Q: A lone tyrosine sits at the binding site of this target, an Hpt domain-containing protein from Alphaproteobacteria, near a helix rich in glutamates. What would help a nanobody bind there?

Target: MPDKVIDFDHLEKYVAGDDALRDEILEIFTEQVDNLIQQFDVFQPDEGWKNTAHTLKGAARGVGAWNLGKLCEEAEKMVGPAPAKQEARATALVSLRHLARAAAEEANSLRMAEAG

Starting nanobody: QVQLVESGGGLVQPGGSLRLSCAASGFTLSQFSMNWVRQPPGKGLEWVSDIRRRSGATTYADSVEGRFTIIRDNDKKMVYLQMTSLKTEDTAVYYCARGLIDFADGETIITLEYEGQGTQVTVSS

Backbone model:
Amino acid sequence: MPDKVIDFDHLEKYVAGDDALRDEILEIFTEQVDNLIQQFDVFQPDEGWKNTAHTLKGAARGVGAWNLGKLCEEAEKMVGPAPAKQEARATALVSLRHLARAAAEEANSLRMAEAG
Amino acid sequence: QVQLVESGGGLVQPGGSLRLSCAASGFTLSQFSMNWVRQPPGKGLEWVSDIRRRSGATTYADSVEGRFTIIRDNDKKMVYLQMTSLKTEDTAVYYCARGLIDFADGETIITLEYEGQGTQVTVSS
Repeated sequence: MPDKVIDFDHLEKYVAGDDALRDEILEIFTEQVDNLIQQFDVFQPDEGWKNTAHTLKGAARGVGAWNLGKLCEEAEKMVGPAPAKQEARATALVSLRHLARAAAEEANSLRMAEAG
Repeated sequence: QVQLVESGGGLVQPGGSLRLSCAASGFTLSQFSMNWVRQPPGKGLEWVSDIRRRSGATTYADSVEGRFTIIRDNDKKMVYLQMTSLKTEDTAVYYCARGLIDFADGETIITLEYEGQGTQVTVSS
């Protein structure tokens, strides 16, 4: 599905048709995504980079944002003494910010449609 | 530290009314969904009602819908449960609970955190 960022069928497993609960989960996801994206630093120690990517991966998979989760998994591996590590991180962060924004926008769009 | 202090319970006759109060401190009340749960004598915990943090939407267990109303007052840091048309089956210790939503690898985890001693409601003739 080319326009789908969040797999809402996955999310439905947890909410069982409770639209208000679903919207609250998506709201909290958006807040966590915004916070985690700000924590990434291309030059941070491996532990910080890995932990931030791992945490964002968990949030993404929790709501069914599979592509964001996959990108986080790739980013999580950008540690160690690789000569182009910072360059790889910089490239990944551009993509992470793009997908995170798209996921947050889709989450907010669903919530607005329900409020209407 | 998170504190939830329940009050307003008591002995009432069937058909009576009570309003339970929950004083919240140690966290920003407006950032969380709030819930009432109850424990009838000799039984496990039973969810009663919730109110969403932003939308203010309310939901109720089938057994209390139409009789109970959950209310939040973020300014006073209070949550209430207005109970009417009480039945003997409503006899329980009632707890106020904070709704927590966390994410883990591939899962969304929804838990209810209750901290207080609860307040006893006894419905008896």

A: All structures and binding effects here are computed predictions rather than measurements. Numbering runs sequentially along each chain, not by an antibody scheme. Each variant is built on the template, the best design so far. Mutated residues are always the binder's, and the residues they contact are the target's.

Q: Take S33->D, F103->L and G106->I. S33 grazes E24, F103 nestles among I25, I28, F29, Q32, A59 and V63, and G106 makes a backbone hydrogen bond to Y14. Is this variant worth synthesizing for tighter binding?

A: No, it is predicted to bind far worse, and no reliable pose emerges. Leucine may underfill the largely hydrophobic pocket around F103, but the three effects can't be separated.

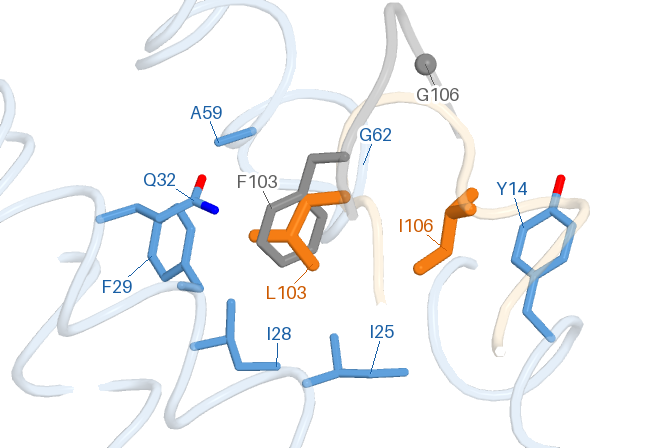
F103->L and G106->I near target Y14, I28 and F29, with old side chains gray, new ones orange and target residues blue. Throughout, dashed lines are the polar contacts of just the one model drawn; the description keeps to bonds found in a majority of the models.

Q: R52 lies against A20 and L21 and forms a salt bridge with E24. Is the effect of R52->S on affinity positive, negative or null?

A: Strongly negative in the prediction, with no dependable placement. Serine probably lacks both the reach and the charge to engage E24.

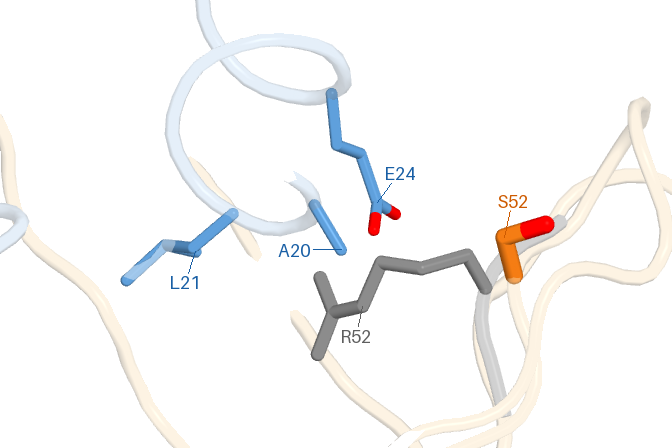
R52->S beside target A20, L21 and E24.

Q: R53 forms salt bridges with E27 and E31, leans on I28 and makes a backbone hydrogen bond to E24. Does R53->K improve binding?

A: No, predicted binding is far worse, and the pose is uncertain. Lysine keeps the charge, so arginine's broad guanidinium group may be needed to span the glutamates.

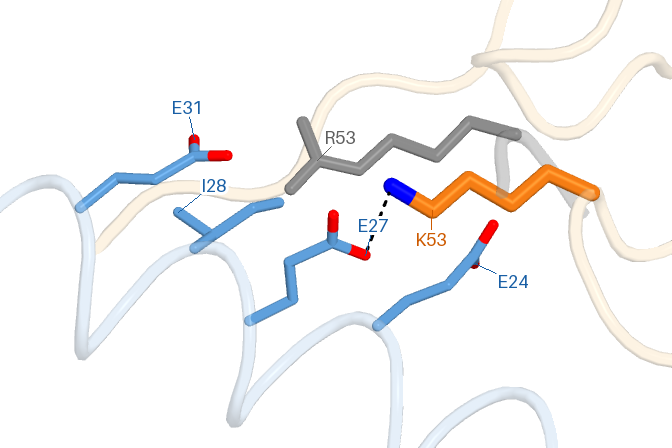
R53->K with target E24, E27, I28 and E31.

Q: R54 also pairs with E27 and E31. Does R54->Y strengthen the hold, together with F103->L in the pocket and G106->E beside Y14?

A: No, modelled binding gets much weaker, with no trustworthy pose. Trading positive charge for negative near an acidic helix could hurt, as could the smaller pocket residue.

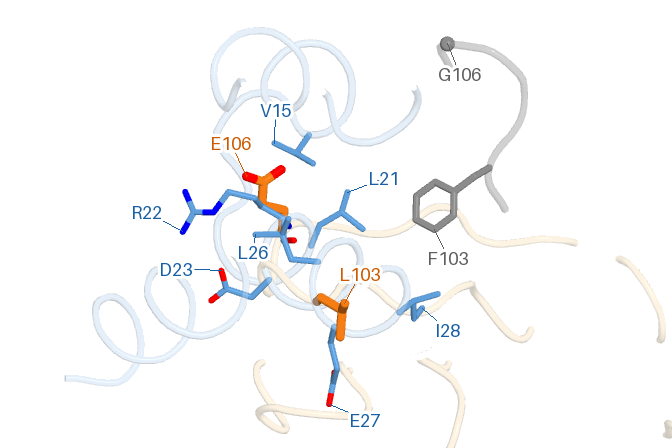
F103->L and G106->E, overlaid on the template's pose, with target L21, D23, E27 and I28.

Q: Is R53->H worth making, at the arginine that spans E27 and E31?

A: No, it is expected to bind far worse, and its placement is unresolved. Histidine is shorter and mostly neutral. Alongside the lysine result, this suggests a need for arginine itself.

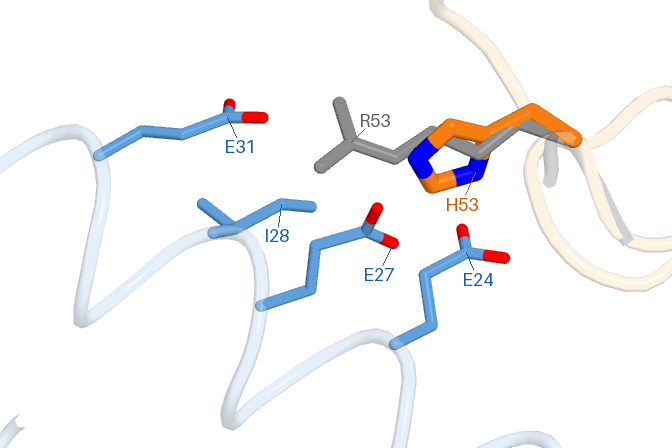
R53->H, overlaid on the template's pose, with target E24, E27 and E31.

Q: T108 rests on Y14 and I25 and hydrogen-bonds to the backbone of G62. Which way does T108->V move affinity?

A: Sharply upward in the prediction, and this becomes the template. Valine gives up the hydrogen bond but fits against Y14, I25 and G62. It swaps a hydroxyl for a methyl at nearly the same size, so this spot probably prefers a nonpolar group, which costs less to strip of water.

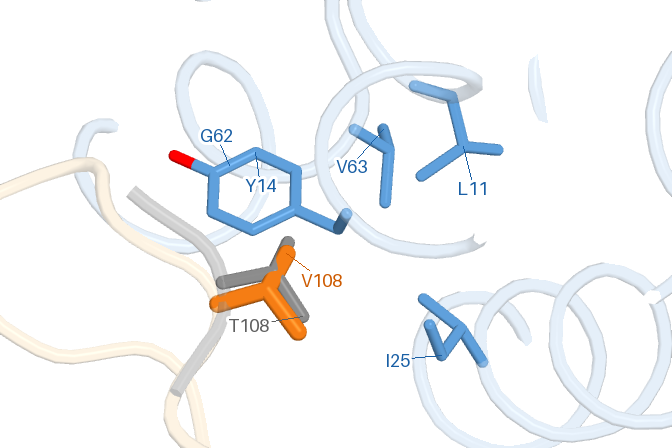
T108->V among target L11, Y14, I25, G62 and V63.

Q: S55 only brushes A20. Does S55->Y make the nanobody bind better?

A: No, predicted binding is worse. Tyrosine finds no lasting partner, and binder R53 loses its backbone hydrogen bond to E24, perhaps because the loop shifts.

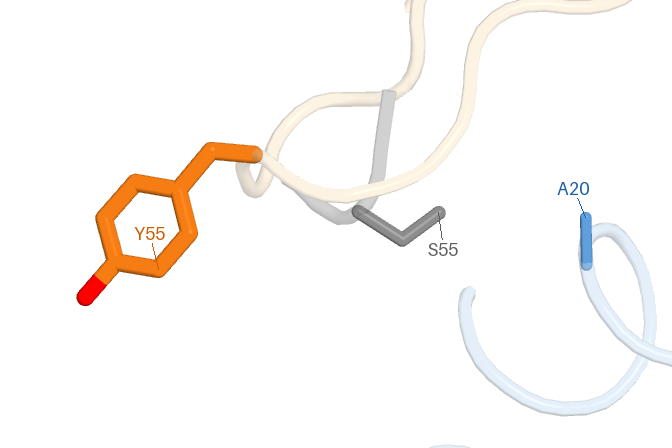
S55->Y near target A20.

Q: R52 pairs with E24 and covers A20 and L21, while S55 and A57 skim A20. Do R52->I, S55->T and A57->V tighten the grip?

A: No, computed binding weakens. Isoleucine still meets A20 and E24 but loses L21 and the salt bridge, while T55 and V57 add little contact. Target E24 gains a hydrogen bond from binder S33 and loses the backbone one with R53. The missing arginine is a plausible cause, though not isolated here.

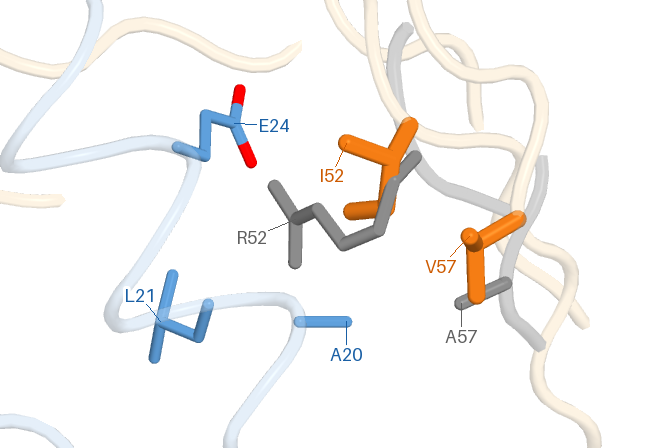
R52->I and A57->V with target A20, L21 and E24.

Q: T59 hardly reaches D18, I101 sits on E24, I25 and I28, and G106 now grazes Y14, G58, R61 and G62. Is a variant with T59->L, I101->L and G106->A worth synthesizing?

A: No, it is predicted to bind far worse. Without a credible pose, no contacts explain why, though the loop carrying I101 and G106 may be sensitive to shape.

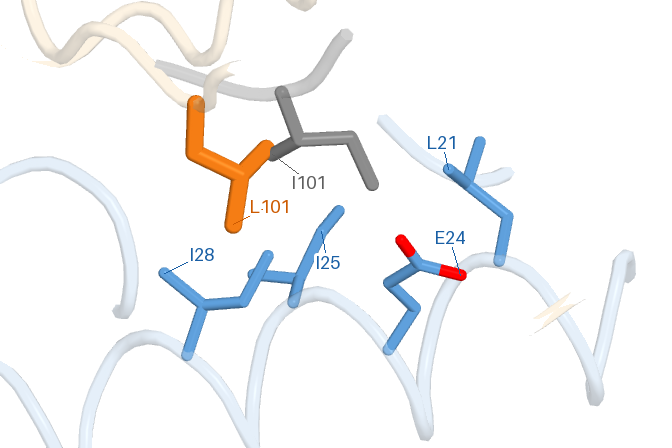
I101->L against target L21, E24, I25 and I28.

Q: E107 hydrogen-bonds to Y14, while Q31 and E113 make no stable target contact. What is the net effect of Q31->K, E107->S and E113->D?

A: Negative, as modelled. S107 only skims Y14 and G62, the other two stay off the target, and binder R54 loses its salt bridge to E31. Either lost interaction could contribute.

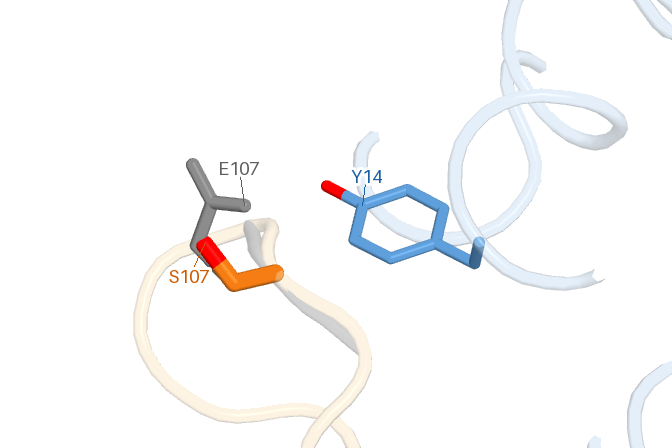
E107->S beside target Y14.

Q: Does I101->T, at the contact with E24, I25 and I28, improve binding?

A: No, predicted binding drops. Threonine retains only I28, and is probably too small and polar to cover this patch.

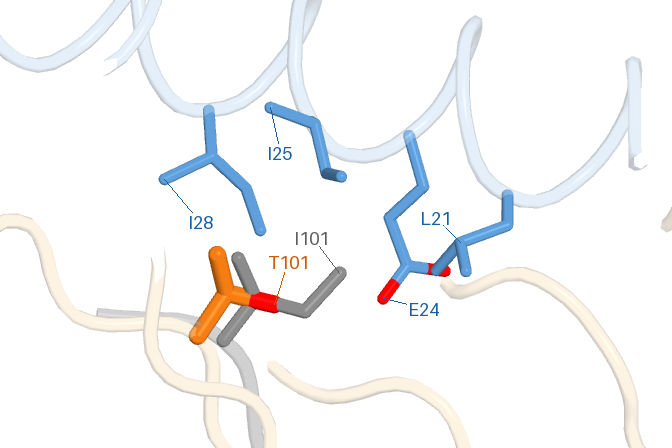
I101->T with target E24, I25 and I28.

Q: S33 lightly touches E24, and L29 and T111 have no consistent target partner. Do L29->F, S33->A and T111->S strengthen the hold?

A: Yes, modelled binding strengthens, and all three join V108 in the template. A33 still just grazes E24 and the others remain off the target, so contacts don't explain the gain. Better support for the binder's loops is one possibility.

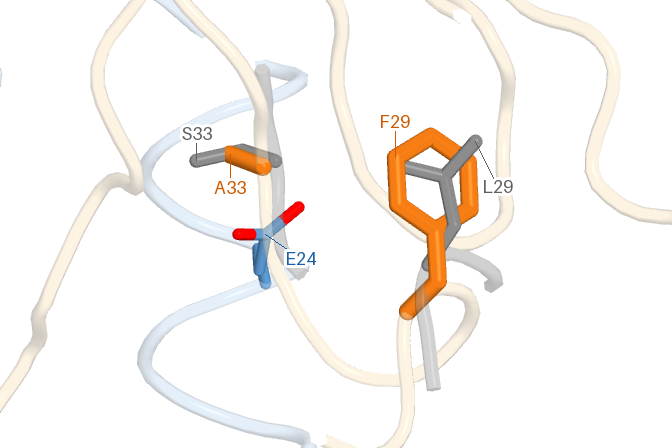
S33->A and L29->F, with target E24.

Q: Is S55->F worth making, at the serine that brushes A20?

A: Probably not; predicted binding looks about the same, so the template stays. The ring reaches target A115, outside the main site, to no evident benefit. Bulk alone therefore seems unlikely to explain the tyrosine result, although the templates differ.

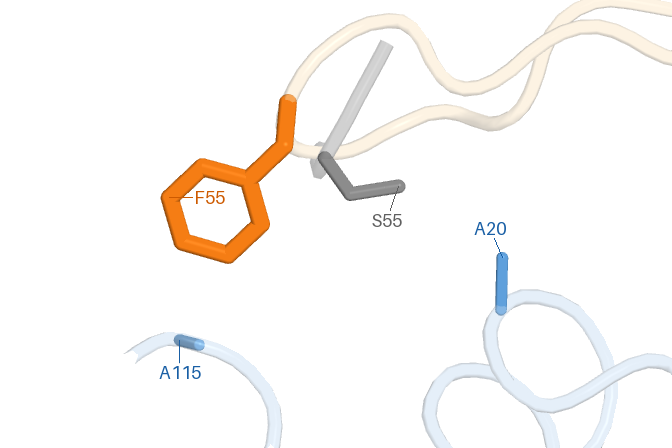
S55->F with target A20 and A115.

Q: I101 covers E24, I25 and I28, G106 lies lightly by Y14 and R61, and V108 meets Y14, I25 and G62. How do I101->W, G106->N and V108->A affect affinity?

A: Very negatively in the prediction, leaving no convincing pose. Tryptophan may crowd the helix while alanine leaves a gap, but no single mutation can be blamed.

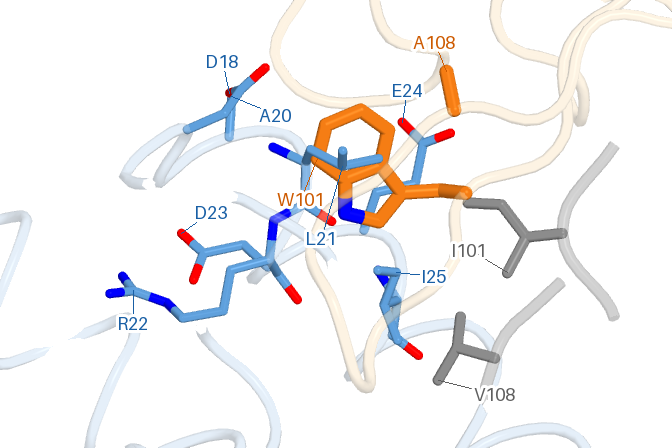
I101->W and V108->A, overlaid on the template's pose, with target L21, E24 and I25.

Q: Does V108->I, against Y14, I25 and G62, give better binding?

A: No, computed binding stays about level, and valine is kept. Isoleucine has the same partners, while binder I101 slips off E24. The extra carbon seems tolerated without adding anything.

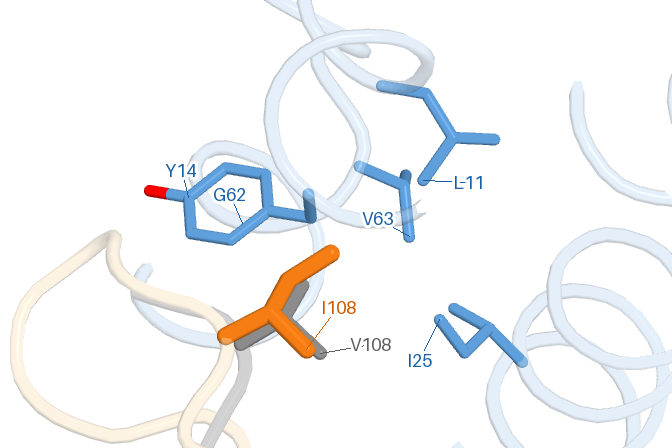
V108->I among target Y14, I25 and G62.

Q: R52 bridges to E24, G106 skims R61 and its neighbours, and E107 bonds to Y14. Do R52->L, G106->D and E107->Q strengthen binding?

A: No, it is predicted to be much weaker. D106 gains a salt bridge to R61, but L52 loses L21 and the E24 bridge, and Q107 loses the Y14 bond. Binder I101 and I110 also lose their packing with E24 and L21, respectively. The new charge pair apparently can't repay those losses.

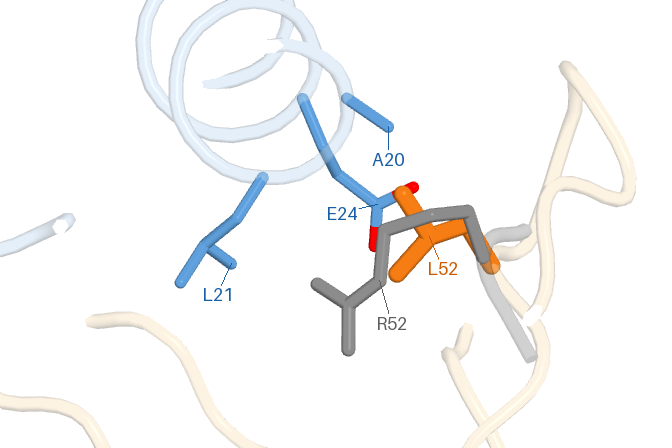
R52->L beside target A20, L21 and E24.

Q: A33 grazes E24, G106 lies near R61, and E107 bonds to Y14. Is a variant with A33->S, G106->H and E107->D worth synthesizing?

A: No, expect far worse binding; the prediction settles on no clear pose. Earlier templates accommodate S33, so the bulkier histidine or shorter aspartate seems the likelier cause.

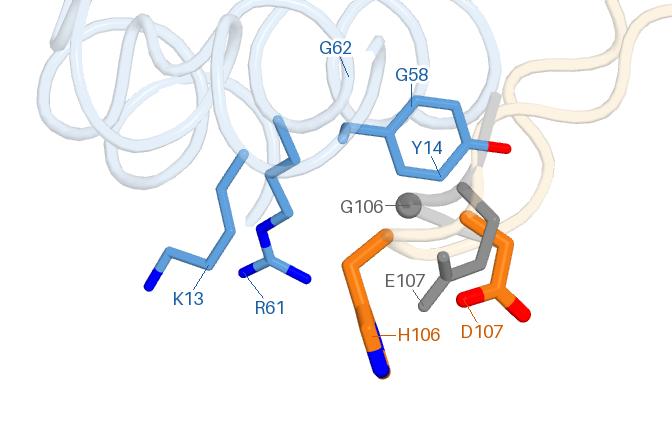
G106->H and E107->D near target K13, Y14 and R61.

Q: And G106->Y alone, where glycine just reaches Y14, G58, R61 and G62: positive, negative or null?

A: Negative, by prediction. Tyrosine lies against R61 and W66, hydrogen-bonds to R61 and makes a backbone hydrogen bond to Y14, yet binder E107 loses its own bond to Y14. Glycine may permit a loop shape that matters more than added contacts.

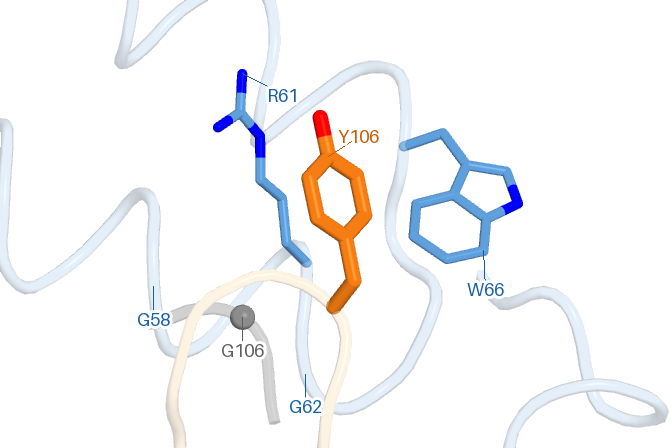
G106->Y with target G58, R61, G62 and W66.

Q: Which design comes out best overall?

A: The one carrying L29->F, S33->A, T108->V and T111->S. It is predicted to bind far better than the start, with moderate confidence in its modelled interface.

Final nanobody: QVQLVESGGGLVQPGGSLRLSCAASGFTFSQFAMNWVRQPPGKGLEWVSDIRRRSGATTYADSVEGRFTIIRDNDKKMVYLQMTSLKTEDTAVYYCARGLIDFADGEVIISLEYEGQGTQVTVSS

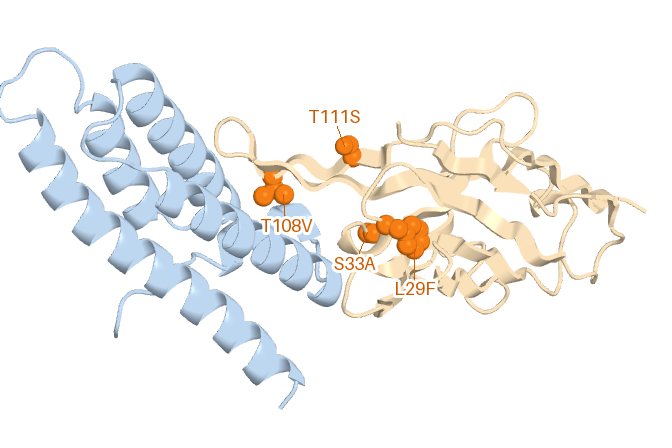
The final complex, with the target pale blue, the binder pale orange and side chains that differ from the start as orange spheres.

Q: So what does this target want from a binder?

A: The predictions favor arginines facing the acidic helix: binder R52 at target E24, and R53 and R54 at E27 and E31. Even lysine is a poor substitute at 53. Beside them, they favor nonpolar side chains: I101 on target I25 and I28, F103 in the pocket, I110 on L21, and valine or isoleucine at 108 against Y14, I25 and G62. The case for R54, F103 and I110 rests mainly on contacts, since none is mutated alone.

They also favor keeping glycine at 106 and, more tentatively, glutamate at 107 to bond with target Y14. They discourage removing the arginines, putting polar threonine at 101 or 108, and adding bulky or charged residues at the expense of existing hydrogen bonds and packing.